The target is a 4-vinyl reductase 4VR domain-containing protein from a Nitrososphaerota archaeon.

Target sequence: MQQPDSVQLPKIEDFYDLSYESGEIHLRGVKGRAFMLPTKAWATLRASLSHLFKENAIQFMSHAGYAVGISFVEQTQKLEGKPKKLLRILLSIAKTSGWGHFSIEGDTDNGTQLTVIAKNCSFCHNETSTESPVCYFLVGFVNGLVDSLYGKPHTAAETRCGGMGGETCEIKIRELRPATGGETRGSNDRIVTRKSGAEESRS

Starting nanobody, numbered sequentially along the chain: QVQLQESGGGLVQPGGSLRLSCAASGSISILYRVGWYRQAPGKQREPVAISRDVIKASYAEPVKGRFTISRDNAQNKVYLQMNSLKPEDTAVYYCWLHQFGSEEASWGQGTQVTVSS

Co-folded model of the target and the binder:
Amino acid sequence: MQQPDSVQLPKIEDFYDLSYESGEIHLRGVKGRAFMLPTKAWATLRASLSHLFKENAIQFMSHAGYAVGISFVEQTQKLEGKPKKLLRILLSIAKTSGWGHFSIEGDTDNGTQLTVIAKNCSFCHNETSTESPVCYFLVGFVNGLVDSLYGKPHTAAETRCGGMGGETCEIKIRELRPATGGETRGSNDRIVTRKSGAEESRS
Amino acid sequence: QVQLQESGGGLVQPGGSLRLSCAASGSISILYRVGWYRQAPGKQREPVAISRDVIKASYAEPVKGRFTISRDNAQNKVYLQMNSLKPEDTAVYYCWLHQFGSEEASWGQGTQVTVSS
């Protein structure tokens, strides 16, 4: 959540340090270097992976996004507070990085069921009328953020995608649920209390 | 769908060790993450450890430093080495496996671990 009313609206360059001499870009508040990739280059990368790997491209992109999401939590400095506040901060950094505009719905206090909504999503910007959702990297990324922040594993899926012609991308995220022959599921989901500190090495 | 079977549970004295094993009926490649949950009597099922192969494993705070998860992709097995066991570790331990991009995970039937003098 950004600073309130009497403050001048932030400019995107307020979040970057660019060195012409070295060709380095740094995101303020995040360790390490950054670089920019045009959305069309991303679309080309996605299409190439889909052509080469077919349906397995989904797993590759989701895995890659998940790893990046975990890394992003680890690299972001001064993350203190409850999971829902931290999730908003991290998605705000993604916004200032040009990924789109994000909002969050659902059980943000306990993280049992969430929806992340992206407007102007960069990962499907150059797509039109795809047969199925295409933002698997972003799905993985958000899954990694949520697992890290709430201290437990989740599954995630894009249920609405701008690449299919929709207005937004919508990612539903649910706490990982038992699927064995017993039905002990559900009891974990409804009264689980977040355990602080247990997730330093979480997926 | 991959099927999972746990083994290696049992009765052990406080301070002892056990190694749980989970055999998968199919390949557990880098595209899978695997882990262990446990459920103590009268309590909710809770995560214990997660292995994501190329990403550092994570552990619940009560078991950190005492438990180690590992995987053998060639043998399609997941392990949980449990050292310095405490009565509070008494639970049914479930292994699980999830393929990235999927909405569903596979779960084992569970193996009982009892830590008692």

All structures and changes in binding described here are computed predictions, not measurements.

The first mutant, p.Ile50Phe/p.Val54Leu, alters the binder's CDR2, where Ile50 rests on target Pro153 and Val54 grazes target His63. With this pair, binding rises, per the model. Phe50 covers both Lys152 and Pro153 of the target loop, and Leu54 lies against His63. As the binder resettles, its Tyr37 gains a hydrogen bond to the backbone of target Leu176. The larger side chains probably bury more surface, though their contributions cannot be separated. This mutant becomes the incumbent, the best design so far.

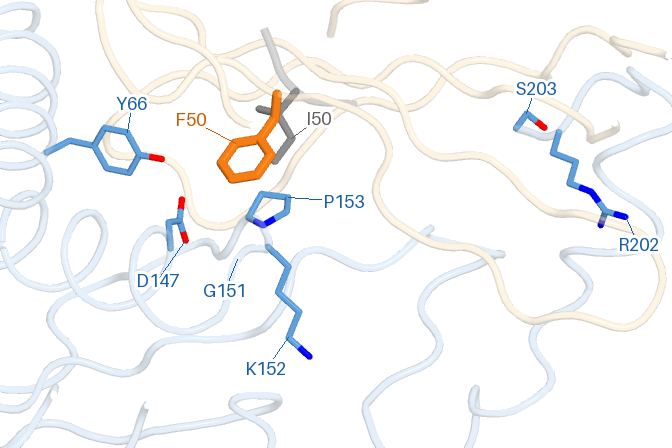
The p.Ile50Phe site near target Lys152 and Pro153, with the old side chain gray, the new one orange and target residues blue. Only one of the repeated predictions is pictured each time, with dashes for its possible hydrogen bonds; the description keeps to bonds found in a majority of the models.

In p.Asp53Thr/p.Lys56Ser, also in CDR2, Asp53 has no lasting contact to give up, while Lys56 forms a salt bridge with target Glu74. The substitutions make predicted binding essentially no different. Neither new residue engages the target, which suggests that the bridge contributes little, as is common for ion pairs exposed to water. The incumbent stays.

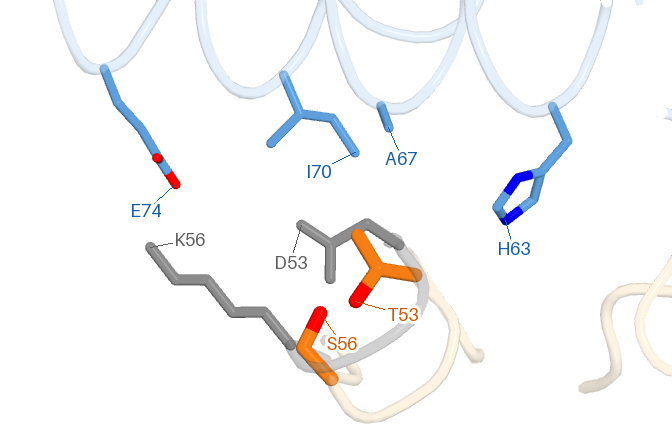
The p.Asp53Thr/p.Lys56Ser sites with target His63, Ala67, Ile70 and Glu74.

The mutant p.Arg33Ser/p.Phe50Leu replaces the CDR2 ring on target Lys152 and Pro153, along with a well-connected CDR1 residue. Arg33 lies against target Tyr66, hydrogen-bonds to it and to the His154 backbone, and forms a salt bridge with Asp147. According to the structural model, the pair greatly decreases binding. No reliable placement of the binder emerges. Serine is too short and lacks the charge to maintain arginine's network, a plausible cause, although the ring is lost too.

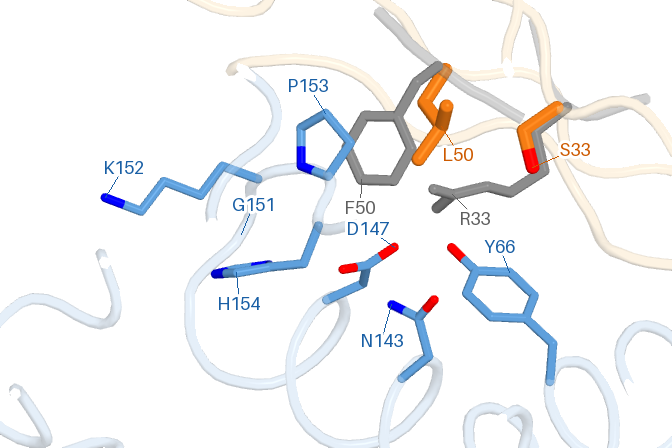
The p.Arg33Ser/p.Phe50Leu mutant laid onto the earlier pose, near target Tyr66, Asp147, Pro153 and His154.

Next, p.Phe50Leu/p.Leu54Ser changes the CDR2 residues that meet the target's Lys152–Pro153 loop and His63, respectively. The resulting complex is predicted to be looser than the incumbent's. Leu50 only brushes target Tyr66, and Ser54 makes no persistent contact. The binder moves and its Asp53 hydrogen-bonds to His63, apparently too little to replace the lost packing. Since Leu50 permits a placement here, the previous mutant's more severe result probably involves Arg33.

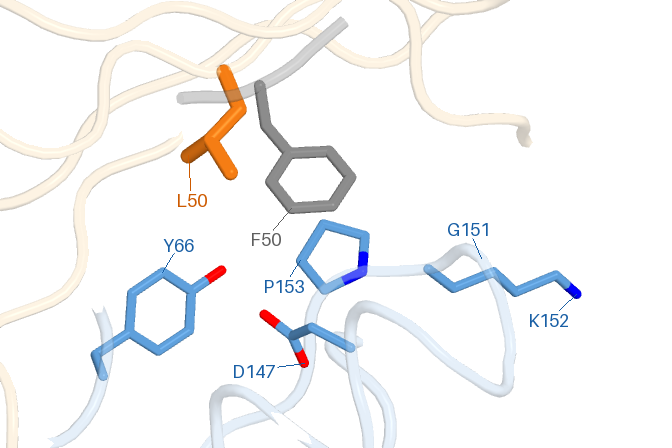
The p.Phe50Leu site with target Tyr66, Lys152 and Pro153.

In p.Ile30Thr/p.Phe100Arg, CDR1 Ile30 starts at the edge of target His63, while CDR3 Phe100 lies across Ser62, His63 and Tyr66 of the same helix. The pair is worth a look, because it severely impairs modelled binding. Thr30 loses touch, Arg100 rests against target Gln59 instead, and binder Arg33 loses its hydrogen bond to Tyr66. A flexible, charged chain seems a poor replacement for a ring on this helix.

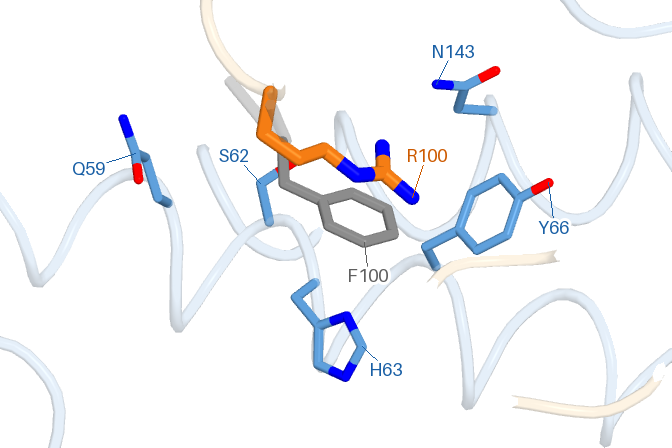
The p.Phe100Arg site with target Gln59, Ser62, His63 and Tyr66.

The CDR3 mutant p.Gln99Arg/p.Ser102Asp replaces a glutamine lying against target Gln59 and a serine that skims target Thr155 and Ala156. With these substitutions, computed binding rises. The binder adjusts its position, Arg99 keeps the contact with Gln59, and Asp102 lightly touches that residue too. No new hydrogen bond or salt bridge to the target appears, so the contacts do not explain the gain. Both substitutions pass into the new incumbent.

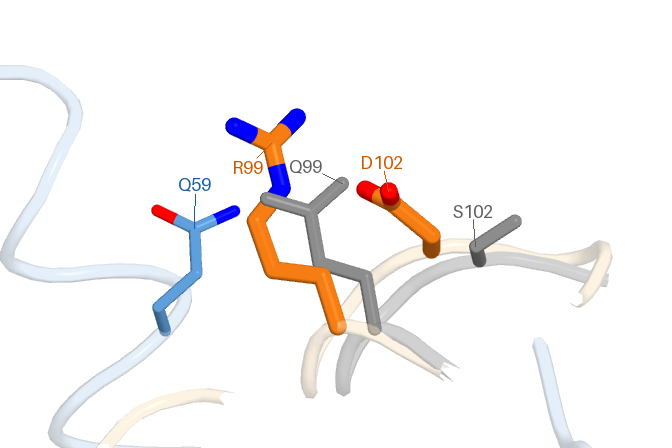
The p.Gln99Arg/p.Ser102Asp sites with target Gln59.

In p.Leu31Ile/p.Phe50Ile, CDR1 Leu31 starts against target Gln59 and Phe60, and CDR2 Phe50 against Lys152 and Pro153. The pair makes predicted binding weaker. Ile31 keeps both partners, but Ile50 retains only Pro153, and binder Tyr37 loses its hydrogen bond to the target backbone. Reduced coverage of the loop is the likelier cause, despite new contacts from binder Arg52 and Ile55 to the target helix.

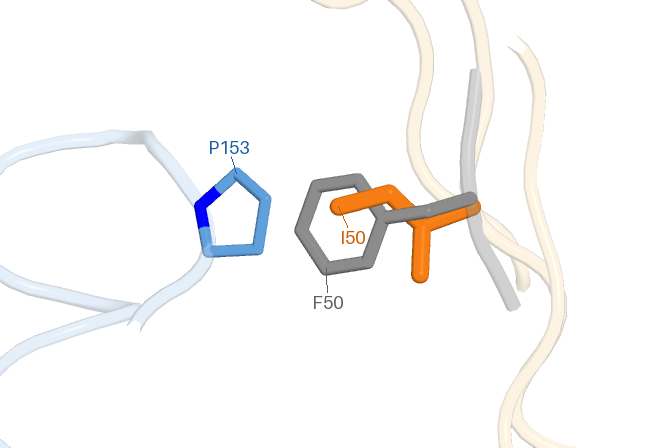
The p.Phe50Ile site beside target Pro153, with the old binder laid onto the new pose.

The mutant p.Arg33Val/p.Arg99Ser removes two binder arginines, one linking target Tyr66, Asp147 and His154 from CDR1, the other meeting Gln59 from CDR3. According to the structural model, this sharply decreases binding. Again, no trustworthy arrangement of the complex emerges. Valine's side chain can form neither hydrogen bonds nor a salt bridge, and the recurrence points to Arg33 as an anchor, although neither mutant changes it alone.

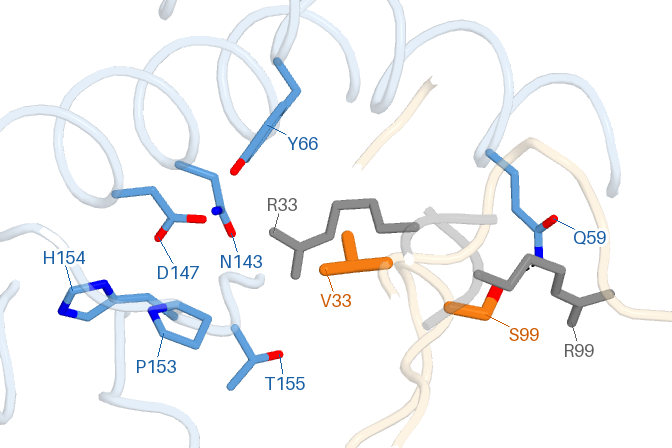
The p.Arg33Val/p.Arg99Ser sites with target Gln59, Tyr66, Asp147 and His154.

With p.Phe100Pro/p.Glu103Pro, two prolines enter CDR3. Phe100 covers target Ser62, His63 and Tyr66, while Glu103 rests on target Ala157 and hydrogen-bonds through its backbone to Thr155. The modelled complex is much looser than the incumbent's. Pro100 merely grazes Gln59 and Ser62, and Pro103 keeps the backbone bond but leaves Ala157. Lost packing probably matters, and the prolines may also constrain the loop unfavorably.

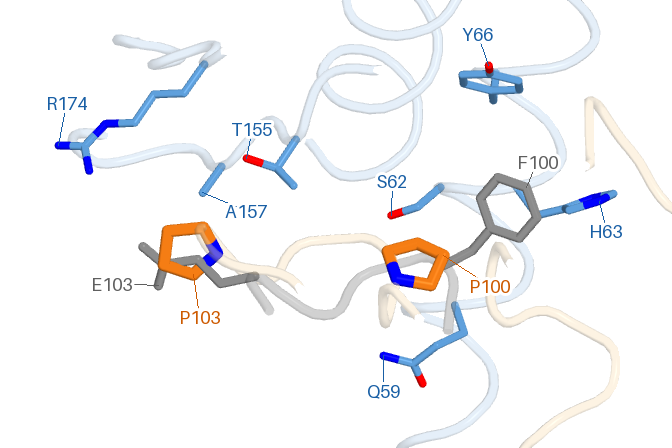
The p.Phe100Pro/p.Glu103Pro sites with target Ser62, His63, Tyr66, Thr155 and Ala157.

The mutant p.Phe50Val/p.Glu103Asp shortens the CDR2 residue on target Lys152 and Pro153 and the CDR3 residue beside Thr155 and Ala157. It merits attention because it leaves predicted binding about where it was. Val50 has only a faint contact with Pro153. Asp103 leaves Ala157 but keeps the bond to Thr155, adding a salt bridge and a backbone hydrogen bond to target Arg174, while binder Ile55 gains Tyr66 and Ala67. These gains may offset the missing ring. Neither substitution is kept.

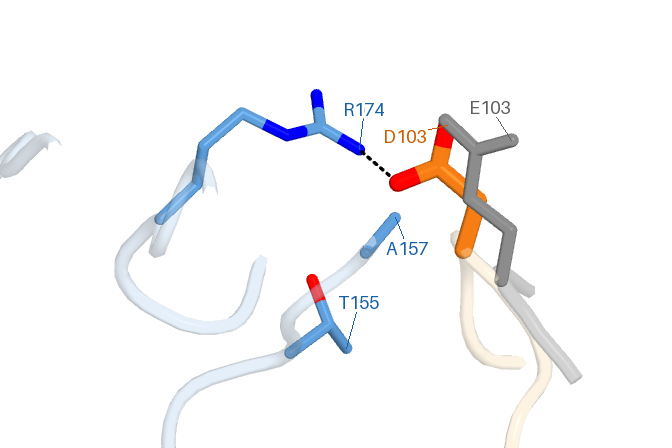
The p.Glu103Asp site with target Thr155, Ala157 and Arg174.

In p.Ile30Thr/p.Phe50Tyr, hydroxyl groups arrive at a CDR1 position that skims target His63 and on the CDR2 ring covering Lys152 and Pro153. Binding holds roughly steady, per the model. Both new residues reproduce the old contacts, so either ring appears to suit the loop. The apparent tolerance of Thr30 also implicates Arg100 in the earlier loss with p.Ile30Thr/p.Phe100Arg. The incumbent is unchanged.

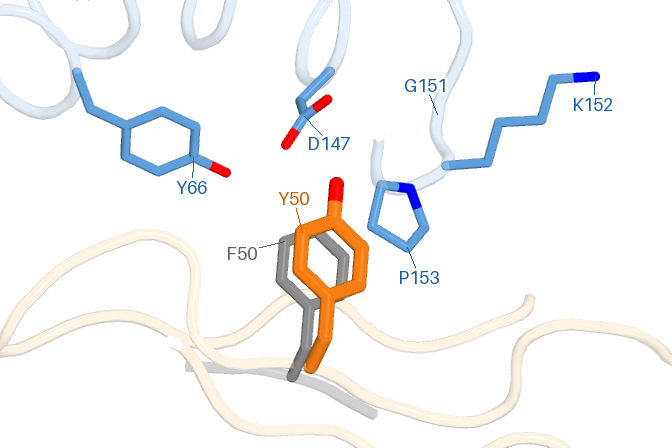
The p.Phe50Tyr site with target Asp147, Lys152 and Pro153.

Next is p.Arg52Gly/p.Phe100Tyr, in which CDR2 Arg52 starts against target Ile70 and CDR3 Phe100 against Ser62, His63 and Tyr66. The pair makes predicted binding stronger. Tyr100 extends the ring's contacts to target Gln59. Gly52 has no stable contact, but in the adjusted complex binder Ile55 settles against Tyr66 and Ala67. Removing the bulky arginine may let CDR2 fit the helix better, though either substitution could drive the gain. This mutant becomes the incumbent.

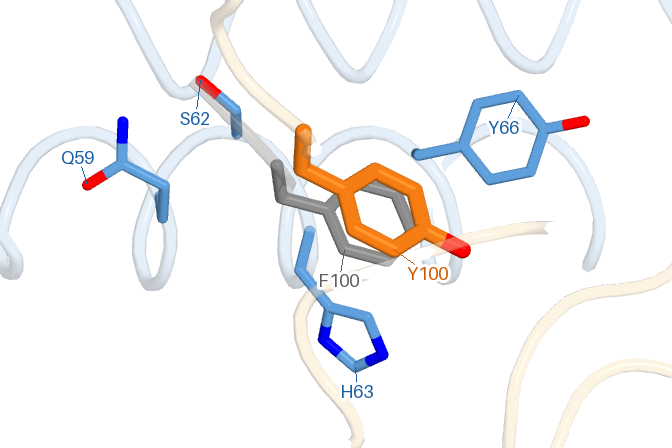
The p.Phe100Tyr site with target Gln59, Ser62, His63 and Tyr66.

The mutant p.Phe50Ile/p.Tyr100Phe restores two starting residues. In the incumbent, Phe50 reaches target Asp147 as well as Lys152 and Pro153, and Tyr100 spans Gln59, Ser62, His63 and Tyr66. According to the structural model, the reversions greatly decrease binding. Ile50 holds only Pro153, and binder Tyr37 slips off target Pro178. Phe100 keeps all of tyrosine's partners, so the contacts point toward position 50 without excluding a role for the hydroxyl.

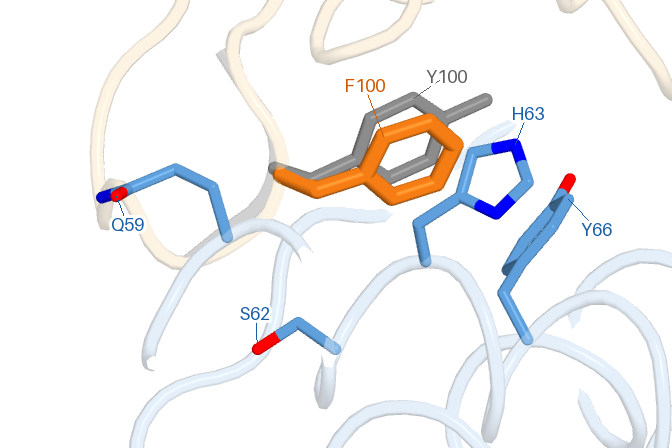
The p.Tyr100Phe site with target Gln59, Ser62, His63 and Tyr66.

In p.Tyr100Leu/p.Glu104Ala, the CDR3 ring on the target helix changes together with a glutamate that has no regular target partner. The predicted complex is looser than the incumbent's. Leu100 retains target Ser62, His63 and Tyr66 but not Gln59, and Ala104 remains unengaged. Binder Asp102 gains a hydrogen bond to Gln59, but Glu103 loses both Thr155 and Ala157. Leucine may replace the ring only partly, leaving CDR3 less well seated.

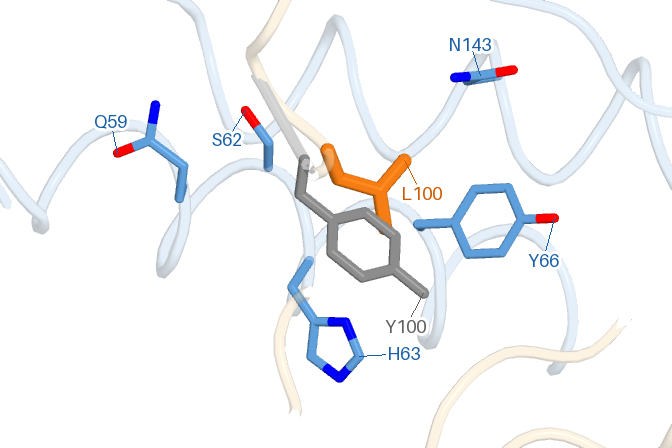
The p.Tyr100Leu site with target Gln59, Ser62, His63 and Tyr66.

The mutant p.Leu31Phe/p.Tyr100Arg changes CDR1 Leu31, against target Gln59 and Phe60, and CDR3 Tyr100, which spans the helix from Gln59 to Tyr66. It is instructive because it severely impairs computed binding. Phe31 adds target Asn56, and Arg100 hydrogen-bonds to Gln59 and His63, but no longer covers Tyr66. Binder Arg33 again loses its hydrogen bond to Tyr66, and Glu103 leaves the target strand. The new bonds seem unable to repay these losses.

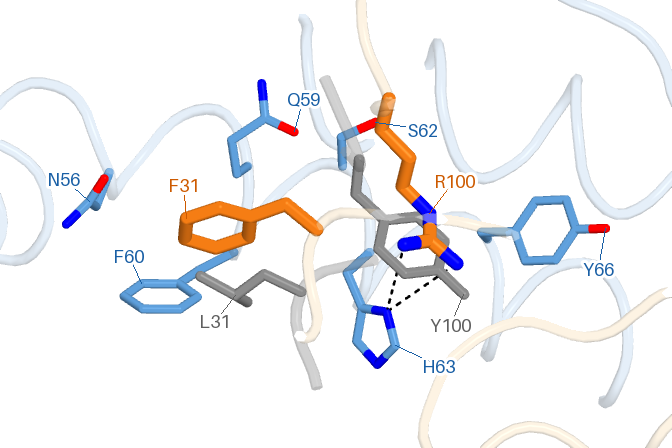
The p.Leu31Phe/p.Tyr100Arg sites with target Asn56, Gln59, Phe60, His63 and Tyr66.

In the CDR2 mutant p.Phe50Ile/p.Ile55Leu, Phe50 starts against target Asp147, Lys152 and Pro153, and Ile55 against Tyr66, Ala67 and Ile70. With this pair, binding drops steeply, per the model. Ile50 keeps only Pro153, and Leu55 just reaches Ile70, so two patches shrink together. Leucine and isoleucine are equal in size, which suggests that the branching of the side chain matters at position 55.

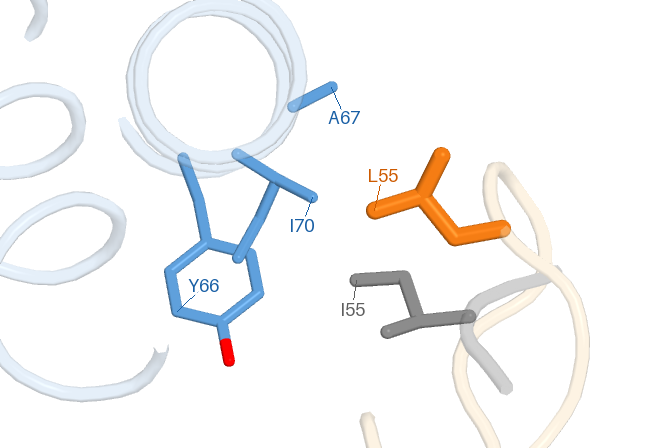
The p.Ile55Leu site with target Tyr66, Ala67 and Ile70.

The mutant p.Ile30Asn/p.Phe50Ala replaces the CDR1 residue at the fringe of target His63 and the CDR2 ring on Asp147, Lys152 and Pro153. The substitutions make predicted binding weaker. Asn30 still grazes His63, while Ala50 loses hold of the target. The binder shifts, and its Asp53 and Leu54 engage His63. This may cushion the loss of the ring and explain why the drop is milder than in the last two Ile50 mutants.

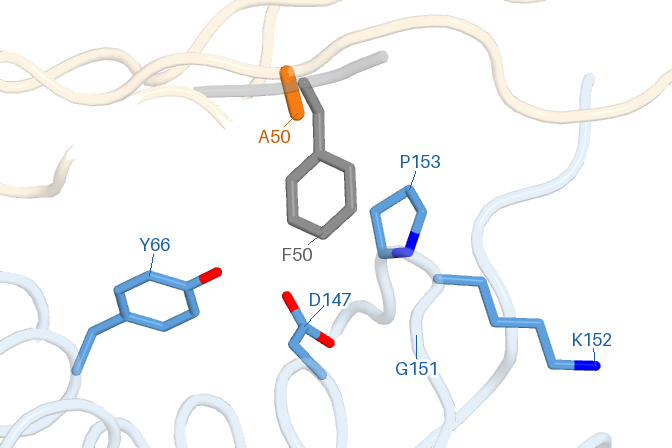
The p.Phe50Ala site with target Asp147, Lys152 and Pro153.

The best design overall is the last incumbent, p.Ile50Phe/p.Arg52Gly/p.Val54Leu/p.Gln99Arg/p.Phe100Tyr/p.Ser102Asp. It has a confidently modelled interface and is predicted to bind far better than the starting nanobody.

Final sequence: QVQLQESGGGLVQPGGSLRLSCAASGSISILYRVGWYRQAPGKQREPVAFSGDLIKASYAEPVKGRFTISRDNAQNKVYLQMNSLKPEDTAVYYCWLHRYGDEEASWGQGTQVTVSS

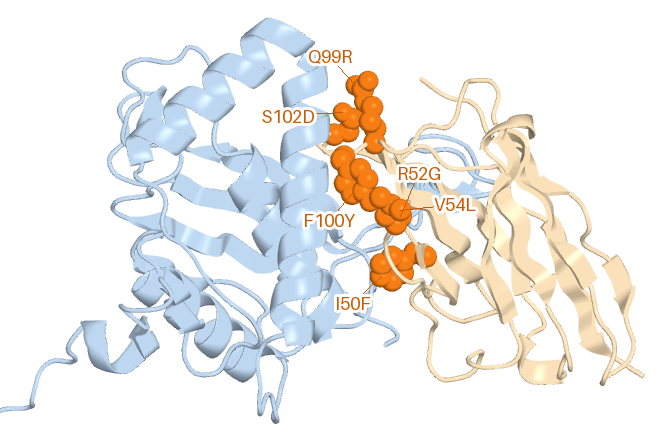
The whole final complex, with the target pale blue, the binder pale orange and side chains that differ from the start as orange spheres.

Against this target, the predictions favor arginine at binder position 33, linking target Tyr66, Asp147 and His154, supported by two aromatic rings. At position 50, phenylalanine or tyrosine covers the target's Lys152–Pro153 loop. At position 100, a ring, tyrosine in the best design, lies along the helix from Gln59 to Tyr66. Binder Ile55 and Leu31 add hydrophobic packing along that helix. Binder Tyr37, Arg45, Trp96 and Trp107 together meet target Pro153 and the Leu176–Ala179 loop, although their importance is untested. Binder positions 30, 53 and 56 appear more forgiving.

The predictions argue against short residues at binder position 33, arginine, proline or leucine at 100, and probably leucine at 55. They also disfavor aliphatic residues at 50, tolerated only in a mutant with new contacts elsewhere, including a salt bridge to target Arg174. Since every mutant carries two substitutions, these preferences are inferences, strongest where the same pattern recurs.